Nanobody Design Against a Methylobacterium Helix-Turn-Helix Regulator

The target is a helix-turn-helix transcriptional regulator, or possibly one domain of it, from an unclassified Methylobacterium.

Target sequence: MITPAQCRAARALLDWSREQLATAARIGLRTLVDFERGARDPHHATLEAIERALGEAGVTTDLSKGNGLGVRLIGVDPALQEHVE

Starting nanobody: QVKLEESGGGLVQAGRSLRLSCAASEHTDGILNMGWFRQAPGKERESVAVIILSNGRTSYADSVKGRFTISRDNAKKTLYLQMNSLKPEDTAVYYCAAFTEYNYRWDSWGQGTQVTVSS

The predicted pose of the binder on its target:
């Protein structure tokens, strides 16, 4: 599960604004801002949308550690481009 | 839509090298990332390497790390893949692709270039 800190780090790796990530994930900008500030617990679908958008663009979180140290660029998995609609 | 055209594929012996090129034209200002993907017969298409255009960061599939290098000509919208120490397992059609701000997907693809590595 992606954390607010991991999300901010991922955007920095991609050189994305919050607006760009919200657009890529097809979520509201306010939803993303609230998530990154820790102001609201997002639904699982929102977290999945964020992780999918970042993964498609080439960033994964290393959730095996749960501390955000796994945020890095990776090769894009073709399966990540399936059925986003 | 970004127009992409690959070149440089061919038949090569294992252990040798090839360099692939991809020329990008039309609507290139919207490109955020570029990448190389490949698809072997009967397998799913997989990413090989990605470059983030704004900061030059690169990412590689584990199977090609240390052997392949993605790079870009900063004066031209040309993407390269240097493929060293080629193995038969690298045999595939290689595709250049662009990830764009128009829809935040890999929405632009070349026609592909065949790379065949003989043992």
């Amino acid at each position: 599960m992606i954390t607010p800190a991991q999300c901010r780090a991922a955007r920095a790796l991609l050189d994305w604004s919050r607006e760009q990530l919200a657009t890529a994930a097809r979520i509201g900008l306010r939803t993303l801002v609230d998530f990154e500030r820790g102001a609201r617990d997002p639904h699982h679908a929102t977290l999945e949308a964020i992780e999918r958008a970042l993964g498609e663009a080439g960033v994964t979180t290393d959730l095996s550690k749960g501390n955000g140290l796994g945020v890095r660029l990776i090769g894009v998995d073709p399966a990540l481009q399936e059925h986003v609609e | 839509q970004v127009k992409l055209e690959e070149s440089g594929g061919g038949l090569v012996q294992a252990g040798r090298s090839l360099r692939l090129s991809c020329a990008a034209s039309e609507h290139t200002d919207g490109i955020l990332n570029m990448g190389w993907f490949r698809q072997a017969p009967g397998k799913e298409r997989e990413s090989v390497a990605v470059i983030i255009l704004s900061n030059g960061r690169t990412s590689y599939a584990d199977s090609v790390k240390g052997r392949f290098t993605i790079s870009r000509d900063n004066a031209k919208k040309t993407l390269y893949l240097q493929m060293n120490s080629l193995k038969p397992e690298d045999t595939a059609v290689y595709y250049c692709a662009a990830f764009t701000e128009y829809n935040y997907r890999w929405d632009s693809w070349g026609q592909g270039t065949q790379v065949t590595v003989s043992s």

The site combines helical residues of the target (A12 to L14, Q20, T23, A24, E56 and A57) with loop residues (D15, W16 and R72 to G75). At the start, the binder's CDR1 touches target W16 and A57, CDR2 lies against L13 to D15 and L73, and CDR3 spans W16 to A24 and E56. Numbering runs sequentially along each chain, without an antibody scheme.

All structures and outcomes here are computed predictions, and none comes from an assay. Each round makes one or more swaps in the baseline, the best design up to that point.

Round 1. The R57->W + F99->L + Y104->F variant is set against the baseline, and its predicted binding is inferior. Binder W57 still rests on target L13, and F104 keeps the tyrosine's contacts with target W16, Q20, T23 and A24. The smaller L99, however, retains target A57 while losing W16 and E56. The pose shifts, and binder N33 and N55 lose their hydrogen bonds to the target backbone. Poorer packing at 99 may contribute, but no swap is isolated.

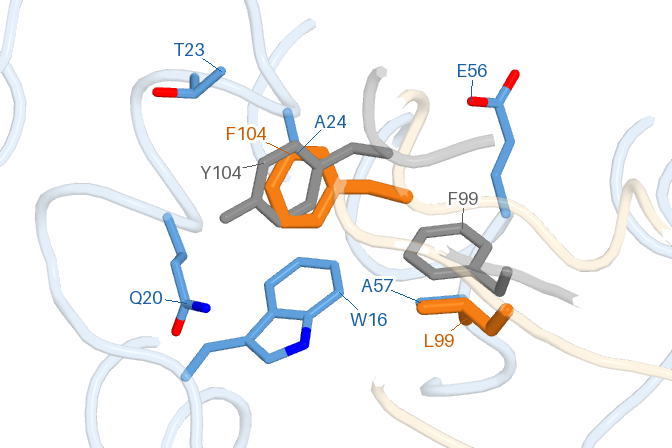
Y104->F and F99->L beside target W16, Q20, T23, A24, E56 and A57, with old side chains gray, new ones orange and target residues blue. Each close-up shows one of several predicted models, with close polar atoms joined by dashes; the discussion ignores those that don't recur across predictions.

Round 2. According to the prediction, the S59->T + F99->G + R105->E variant binds far worse than the baseline. No reliable pose emerges. Glutamate could in principle relieve the repulsion between binder R105 and target R26, but glycine removes the ring that covers target W16, E56 and A57, and threonine adds a branch beside target L73. Their effects cannot be separated.

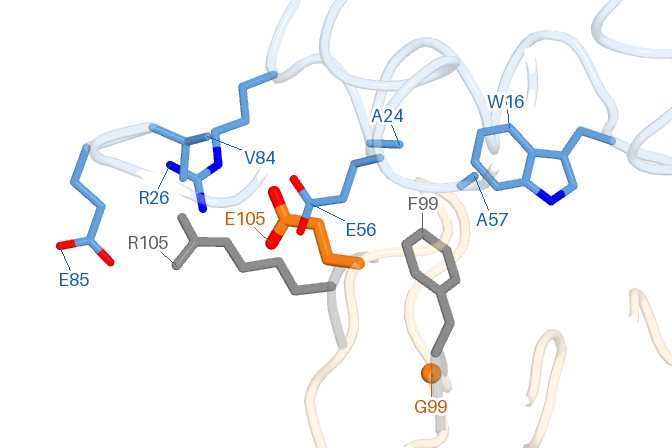
R105->E and F99->G, overlaid on the baseline pose, near target W16, R26, E56 and A57.

Round 3. S54->R + Y104->T + W106->K is likely a major setback. The variant cannot be placed with confidence. In the baseline, binder S54 hydrogen-bonds to target D15, Y104 packs around target W16, and W106 bonds to the backbone of target E56. Losing two aromatic side chains from CDR3 plausibly outweighs any attraction between arginine and D15.

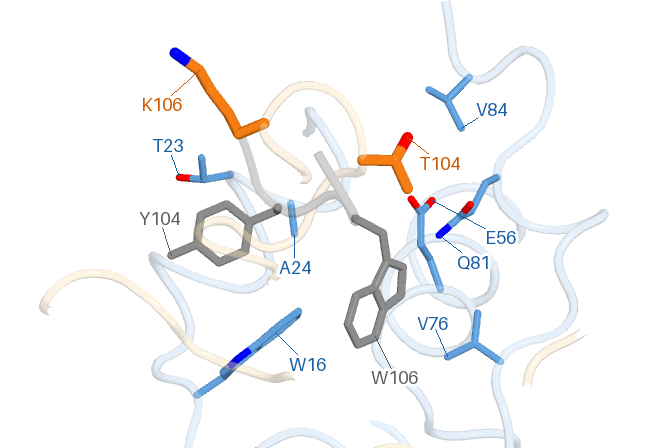
Y104->T and W106->K, overlaid on the baseline pose, near target W16, T23, A24, E56 and V76.

Round 4. N103->T is predicted to be favorable for binding, and it enters the baseline. Neither residue at this CDR3 position holds a steady contact with the target, so direct contacts do not explain the gain. The pose shifts, and the branched threonine may influence the shape of the loop that carries binder Y104.

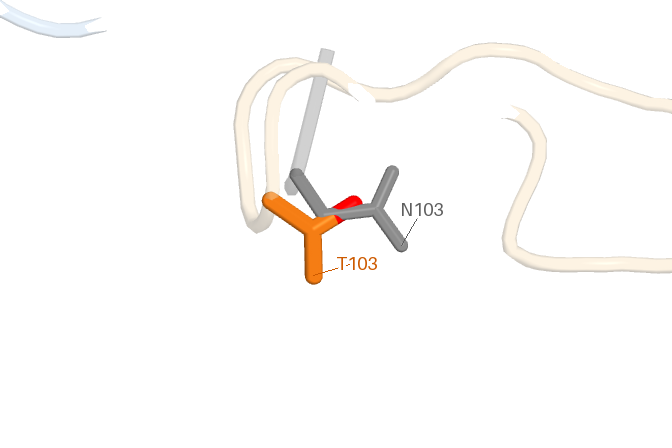
N103->T, with no target residue near enough to be drawn.

Round 5. R105->K in the binder is expected to leave affinity essentially intact, and the baseline stands. The arginine packs against target E56 but sits near the like charges of target R26 and R52. Lysine keeps the positive charge and only grazes R26 and E56, perhaps giving up some packing and some repulsion together.

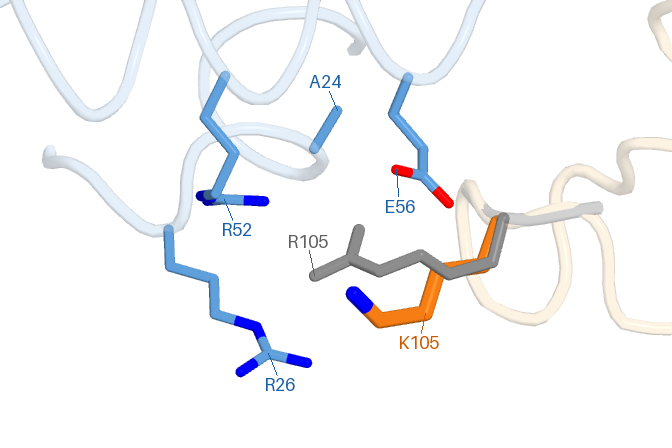
R105->K beside target A24, R26, R52 and E56.

Round 6. Set against the baseline, the N55->Y + F99->W + Y104->Q variant is far inferior in predicted binding. It has no dependable pose. The swaps replace binder N55, which hydrogen-bonds to the backbone of target L13, enlarge the ring at 99 and remove the ring at 104. Crowding and lost packing are both possible causes.

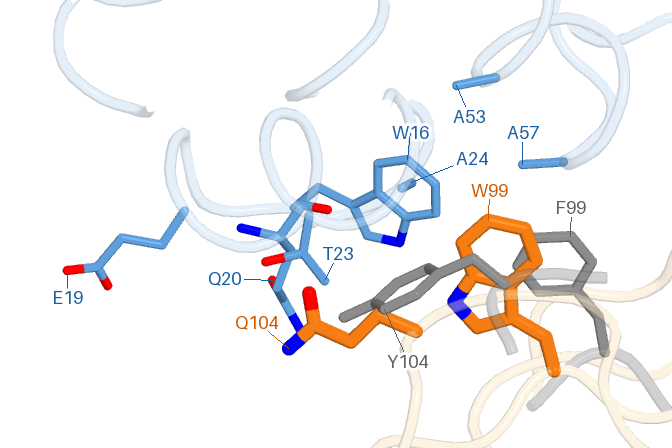
Y104->Q and F99->W near target W16, Q20, T23, A24 and A57.

Round 7. The prediction has the Y104->P variant binding much more weakly than the baseline. With this swap alone, the pose becomes uncertain. Proline cannot reach across target W16, Q20, T23 and A24 as tyrosine does, and it also constrains the CDR3 backbone, so either packing or loop shape could be responsible.

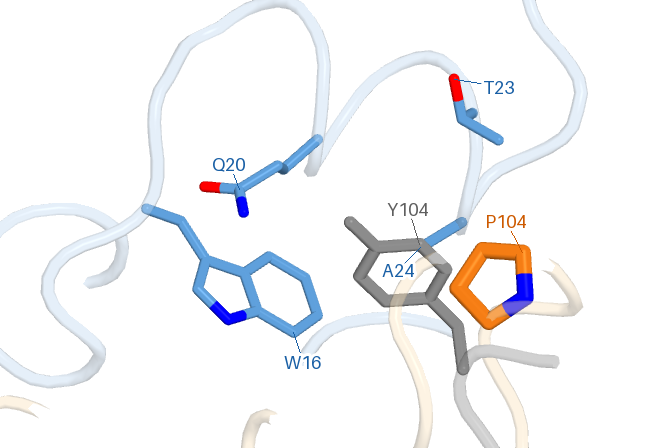
Y104->P beside target W16, Q20, T23 and A24.

Round 8. R105->H is likely a wash, and it is not carried forward. Histidine packs against target E56 and hydrogen-bonds to it, without arginine's charge conflict with target R26 and R52. Binder K65 also gains a bond to the backbone of target G75. These attractive contacts bring no clear predicted gain, which suggests some latitude at 105.

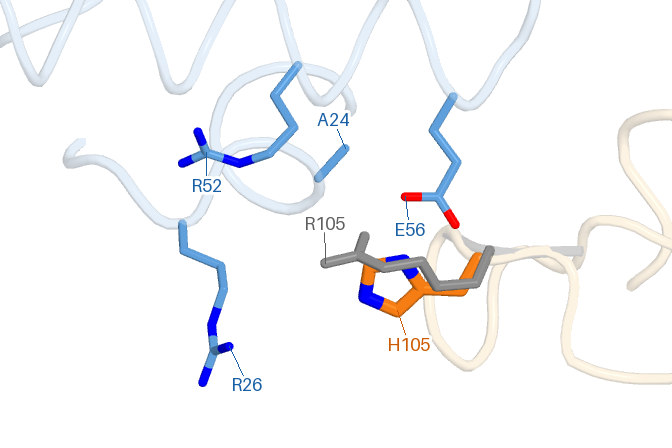
R105->H beside target A24, R26, R52 and E56.

Round 9. Y104->N is strongly unfavorable for predicted binding. No convincing pose is obtained. Asparagine can form hydrogen bonds and leaves the backbone more freedom than proline, but offers little surface to target W16 and the neighboring helix. The missing ring now looks the likelier explanation.

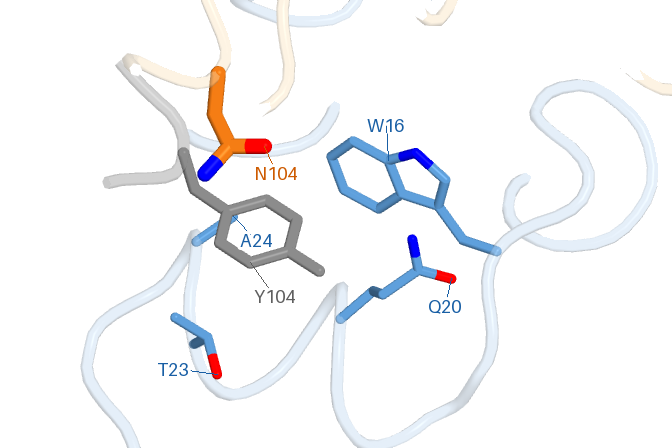
Y104->N beside target W16, Q20, T23 and A24.

Round 10. N33->L + T58->S + Y104->G in the binder is expected to lower affinity sharply. In a shifted pose, binder L33 packs against target L14, W16 and A57, but its side chain cannot make asparagine's hydrogen bond to the A57 backbone. Binder G104 trades the ring's packing for a backbone bond to target R52, and S58 only brushes target D77. CDR2 also loses contacts with target L13 and D15. The new contacts apparently fail to compensate.

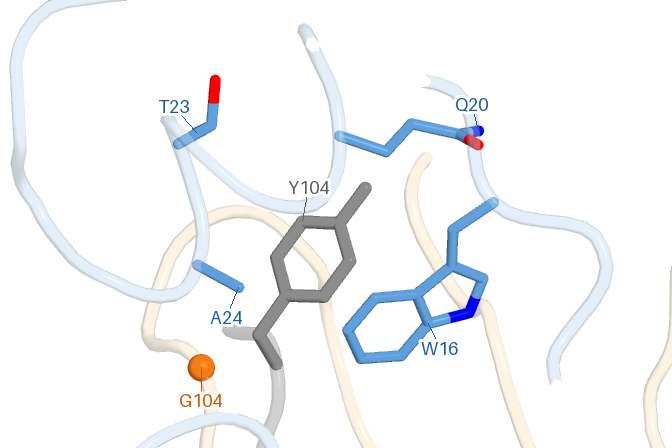
Y104->G beside target W16, Q20, T23 and A24.

Round 11. Compared with the baseline, the S59->L variant shows far inferior predicted binding. In this baseline, binder S59 packs against target L73 and hydrogen-bonds to the backbone of I74. Leucine touches target L13 and L73, but the bond disappears and the pose moves. Although its neighbors are hydrophobic, this CDR2 position may have too little room for a larger side chain.

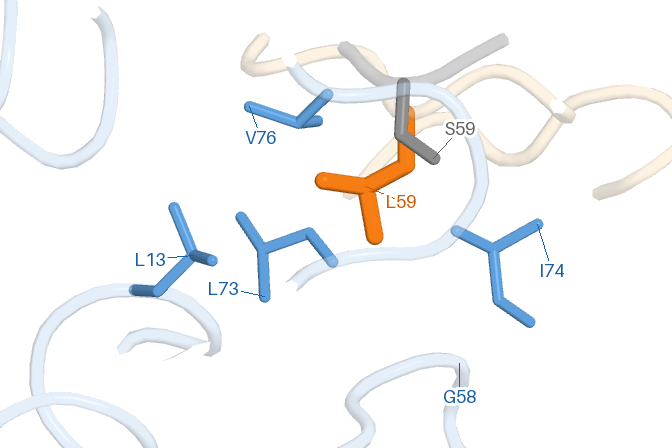
S59->L beside target L13, L73, I74 and V76.

Round 12. According to the prediction, the F99->Q variant binds far worse than the baseline. It yields no trustworthy pose. Binder F99 presents a flat, nonpolar face to target W16, E56 and A57, which a flexible polar amide probably cannot replace. This swap shows that 99 matters even with Y104 in place.

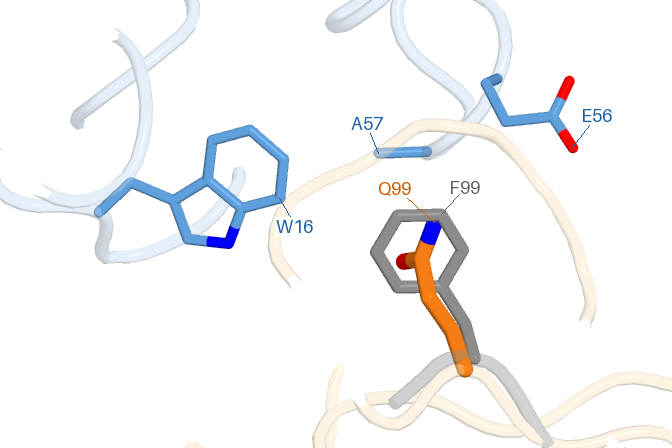
F99->Q, overlaid on the baseline pose, beside target W16, E56 and A57.

Round 13. N33->A is likely a severe setback. The model cannot settle on a pose. Alanine removes the amide through which CDR1 hydrogen-bonds to the backbone of target A57. Together with the leucine in round 10, this suggests that position 33 needs a polar group able to reach that backbone.

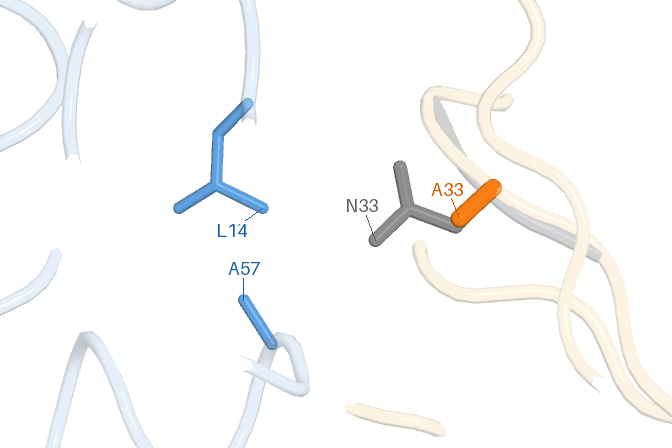
N33->A, overlaid on the baseline pose, beside target L14 and A57.

Round 14. N33->Q + I52->V + R105->K is predicted to favor binding, and all three swaps join the baseline. Binder Q33 preserves the bond to target A57 with a longer amide, the smaller V52 still packs on target L14, and K105 lightly touches target E56. As the pose shifts, binder V50 meets target L73 and S59 bonds to the L73 backbone, while N55 loses its bond to target L13. Lysine alone was neutral in round 5, which points toward the other swaps or the combination.

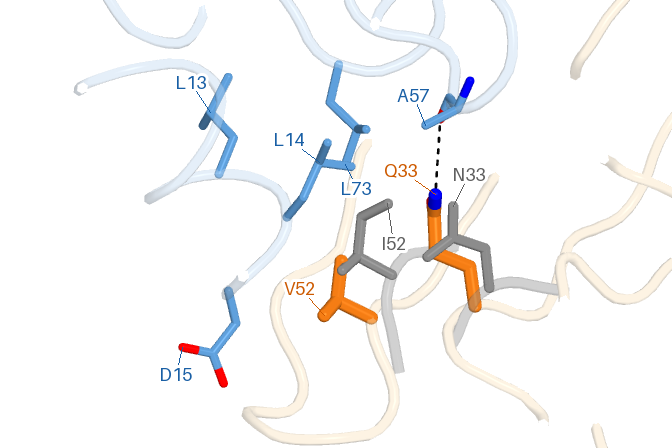
I52->V and N33->Q near target L13, L14, D15, A57 and L73.

Round 15. S54->N + F99->L + Y104->G in the binder is expected to reduce affinity greatly. No pose is well supported. Both rings that pack on target W16 are gone, and the serine bonded to target D15 is replaced. The loss of the rings could suffice, so the round says little about 54.

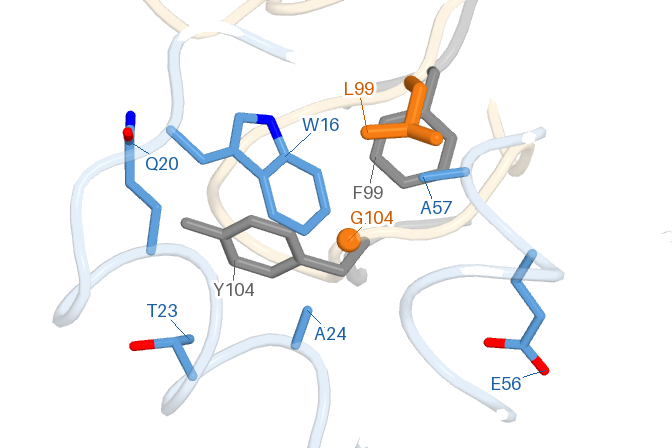
Y104->G and F99->L near target W16, Q20, T23, A24, E56 and A57.

Round 16. The Y104->I variant is set against the baseline, and its computed binding is far inferior. Its placement on the target is unresolved. Isoleucine is hydrophobic, but short and branched next to tyrosine. The surface formed by target W16, Q20, T23 and A24 appears to need a broad, flat ring, and nonpolar character alone is not enough.

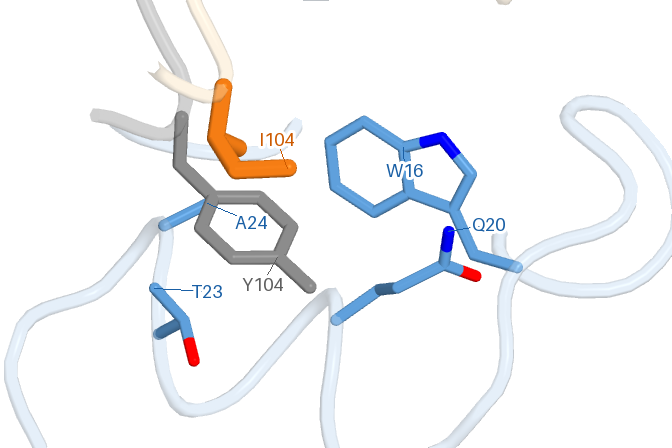
Y104->I beside target W16, Q20, T23 and A24.

Round 17. By the prediction, the R57->N + T58->M + S59->G variant binds better than the baseline, which it replaces. Binder N57 keeps arginine's hydrogen bond to the backbone of target L13 but gives up its packing there, and N55 regains its own bond to L13. Binder M58 just reaches target L73, while G59 gives up serine's hydrogen bond and only skims L73 and I74. Binder L32 loses contact with target W16. Smaller residues at 57 and 59 may let CDR2 seat better, though no single swap can be credited.

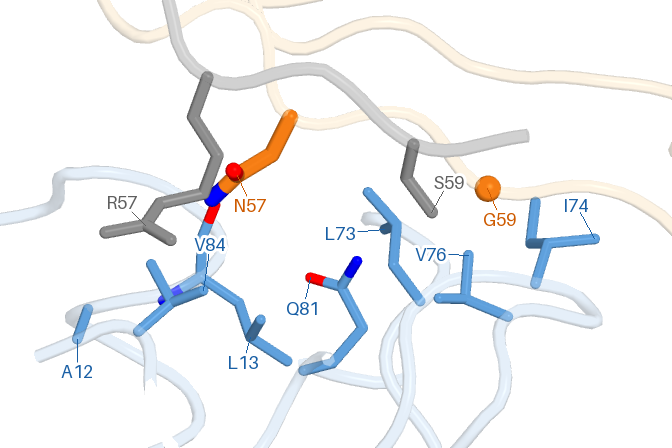
R57->N and S59->G near target A12, L13, L73, I74 and V76.

Round 18. N57->A + Y104->F + W106->R is likely a large step backward. The prediction gives no firm pose. The swaps remove the binder amide bonded to target L13, the hydroxyl at 104 and the tryptophan bonded to the backbone of target E56. Phenylalanine preserved the packing in round 1, so the lost hydrogen bonds are reasonable suspects, although a role for the hydroxyl cannot be excluded.

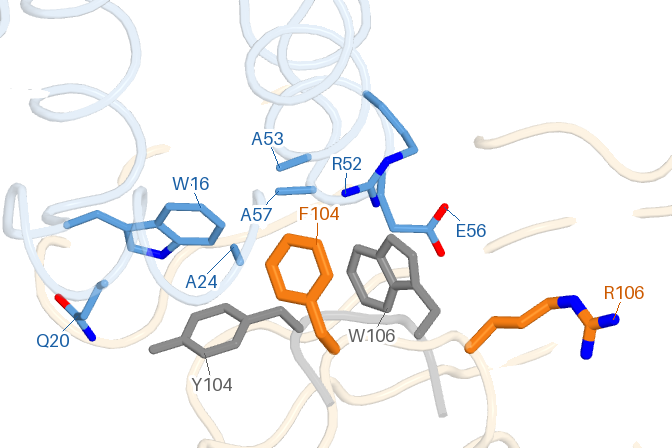
Y104->F and W106->R, overlaid on the baseline pose, near target W16, Q20, A24, R52 and E56.

Round 19. Q33->S + G59->L + Y104->R is highly unfavorable for predicted binding. Again, no pose is credible. Serine may be too short to reach the backbone of target A57, leucine adds bulk beside target L73, and arginine replaces the ring against target W16. Each resembles an earlier losing swap.

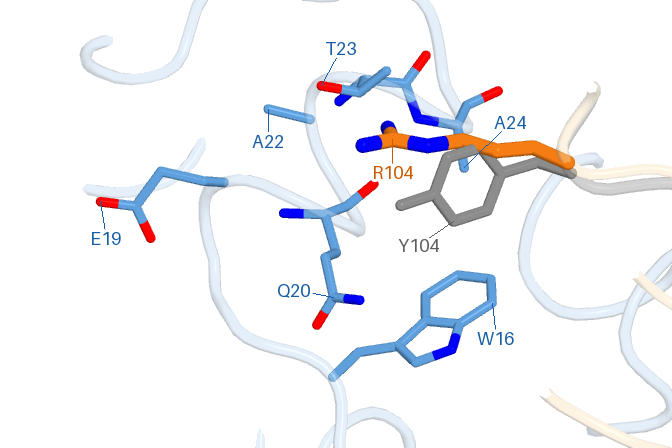
Y104->R, overlaid on the baseline pose, near target W16, Q20, T23 and A24.

The best design is the baseline from round 17, carrying N33->Q + I52->V + R57->N + T58->M + S59->G + N103->T + R105->K. It is predicted to bind far better than the starting nanobody, with a confidently modelled interface.

Final sequence: QVKLEESGGGLVQAGRSLRLSCAASEHTDGILQMGWFRQAPGKERESVAVIVLSNGNMGYADSVKGRFTISRDNAKKTLYLQMNSLKPEDTAVYYCAAFTEYTYKWDSWGQGTQVTVSS

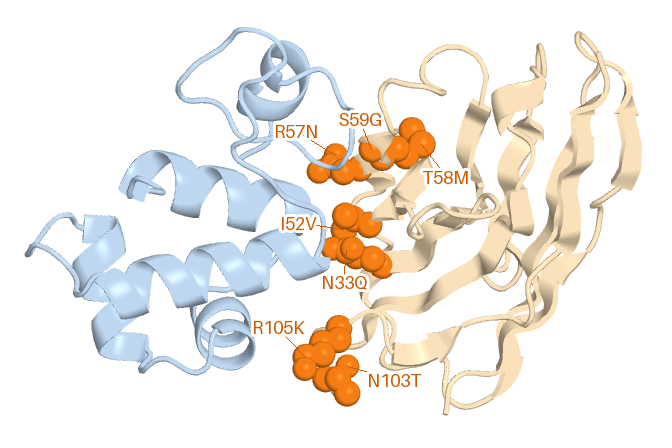
The whole final complex, with the target pale blue, the binder pale orange and side chains that differ from the start as orange spheres.

Against this target, the predictions favor an aromatic core in CDR3. Binder F99 covers target W16, E56 and A57, while Y104 covers target W16, Q20, T23 and A24. Every replacement tried at either position belongs to a poorer design, including the conservative ones, although those come only in combination with other swaps.

Around that core, the favored side chains hydrogen-bond to the target backbone: an amide at binder 33 for target A57, asparagines at 55 and 57 for target L13, and W106 for target E56. Binder S54 bonds to target D15, and framework D62 forms a salt bridge with target R72. Compact residues suit the hydrophobic edge, with binder V52 on target L14, V50 on L73 and I74, and S47 on I74. Threonine is preferred to asparagine at binder 103 despite making no steady contact, and 105 accepts arginine, lysine or histidine.

The predictions argue against removing the ring at binder 99 or 104, losing the amide at 33, or placing a bulky residue at 59, where serine or glycine fits.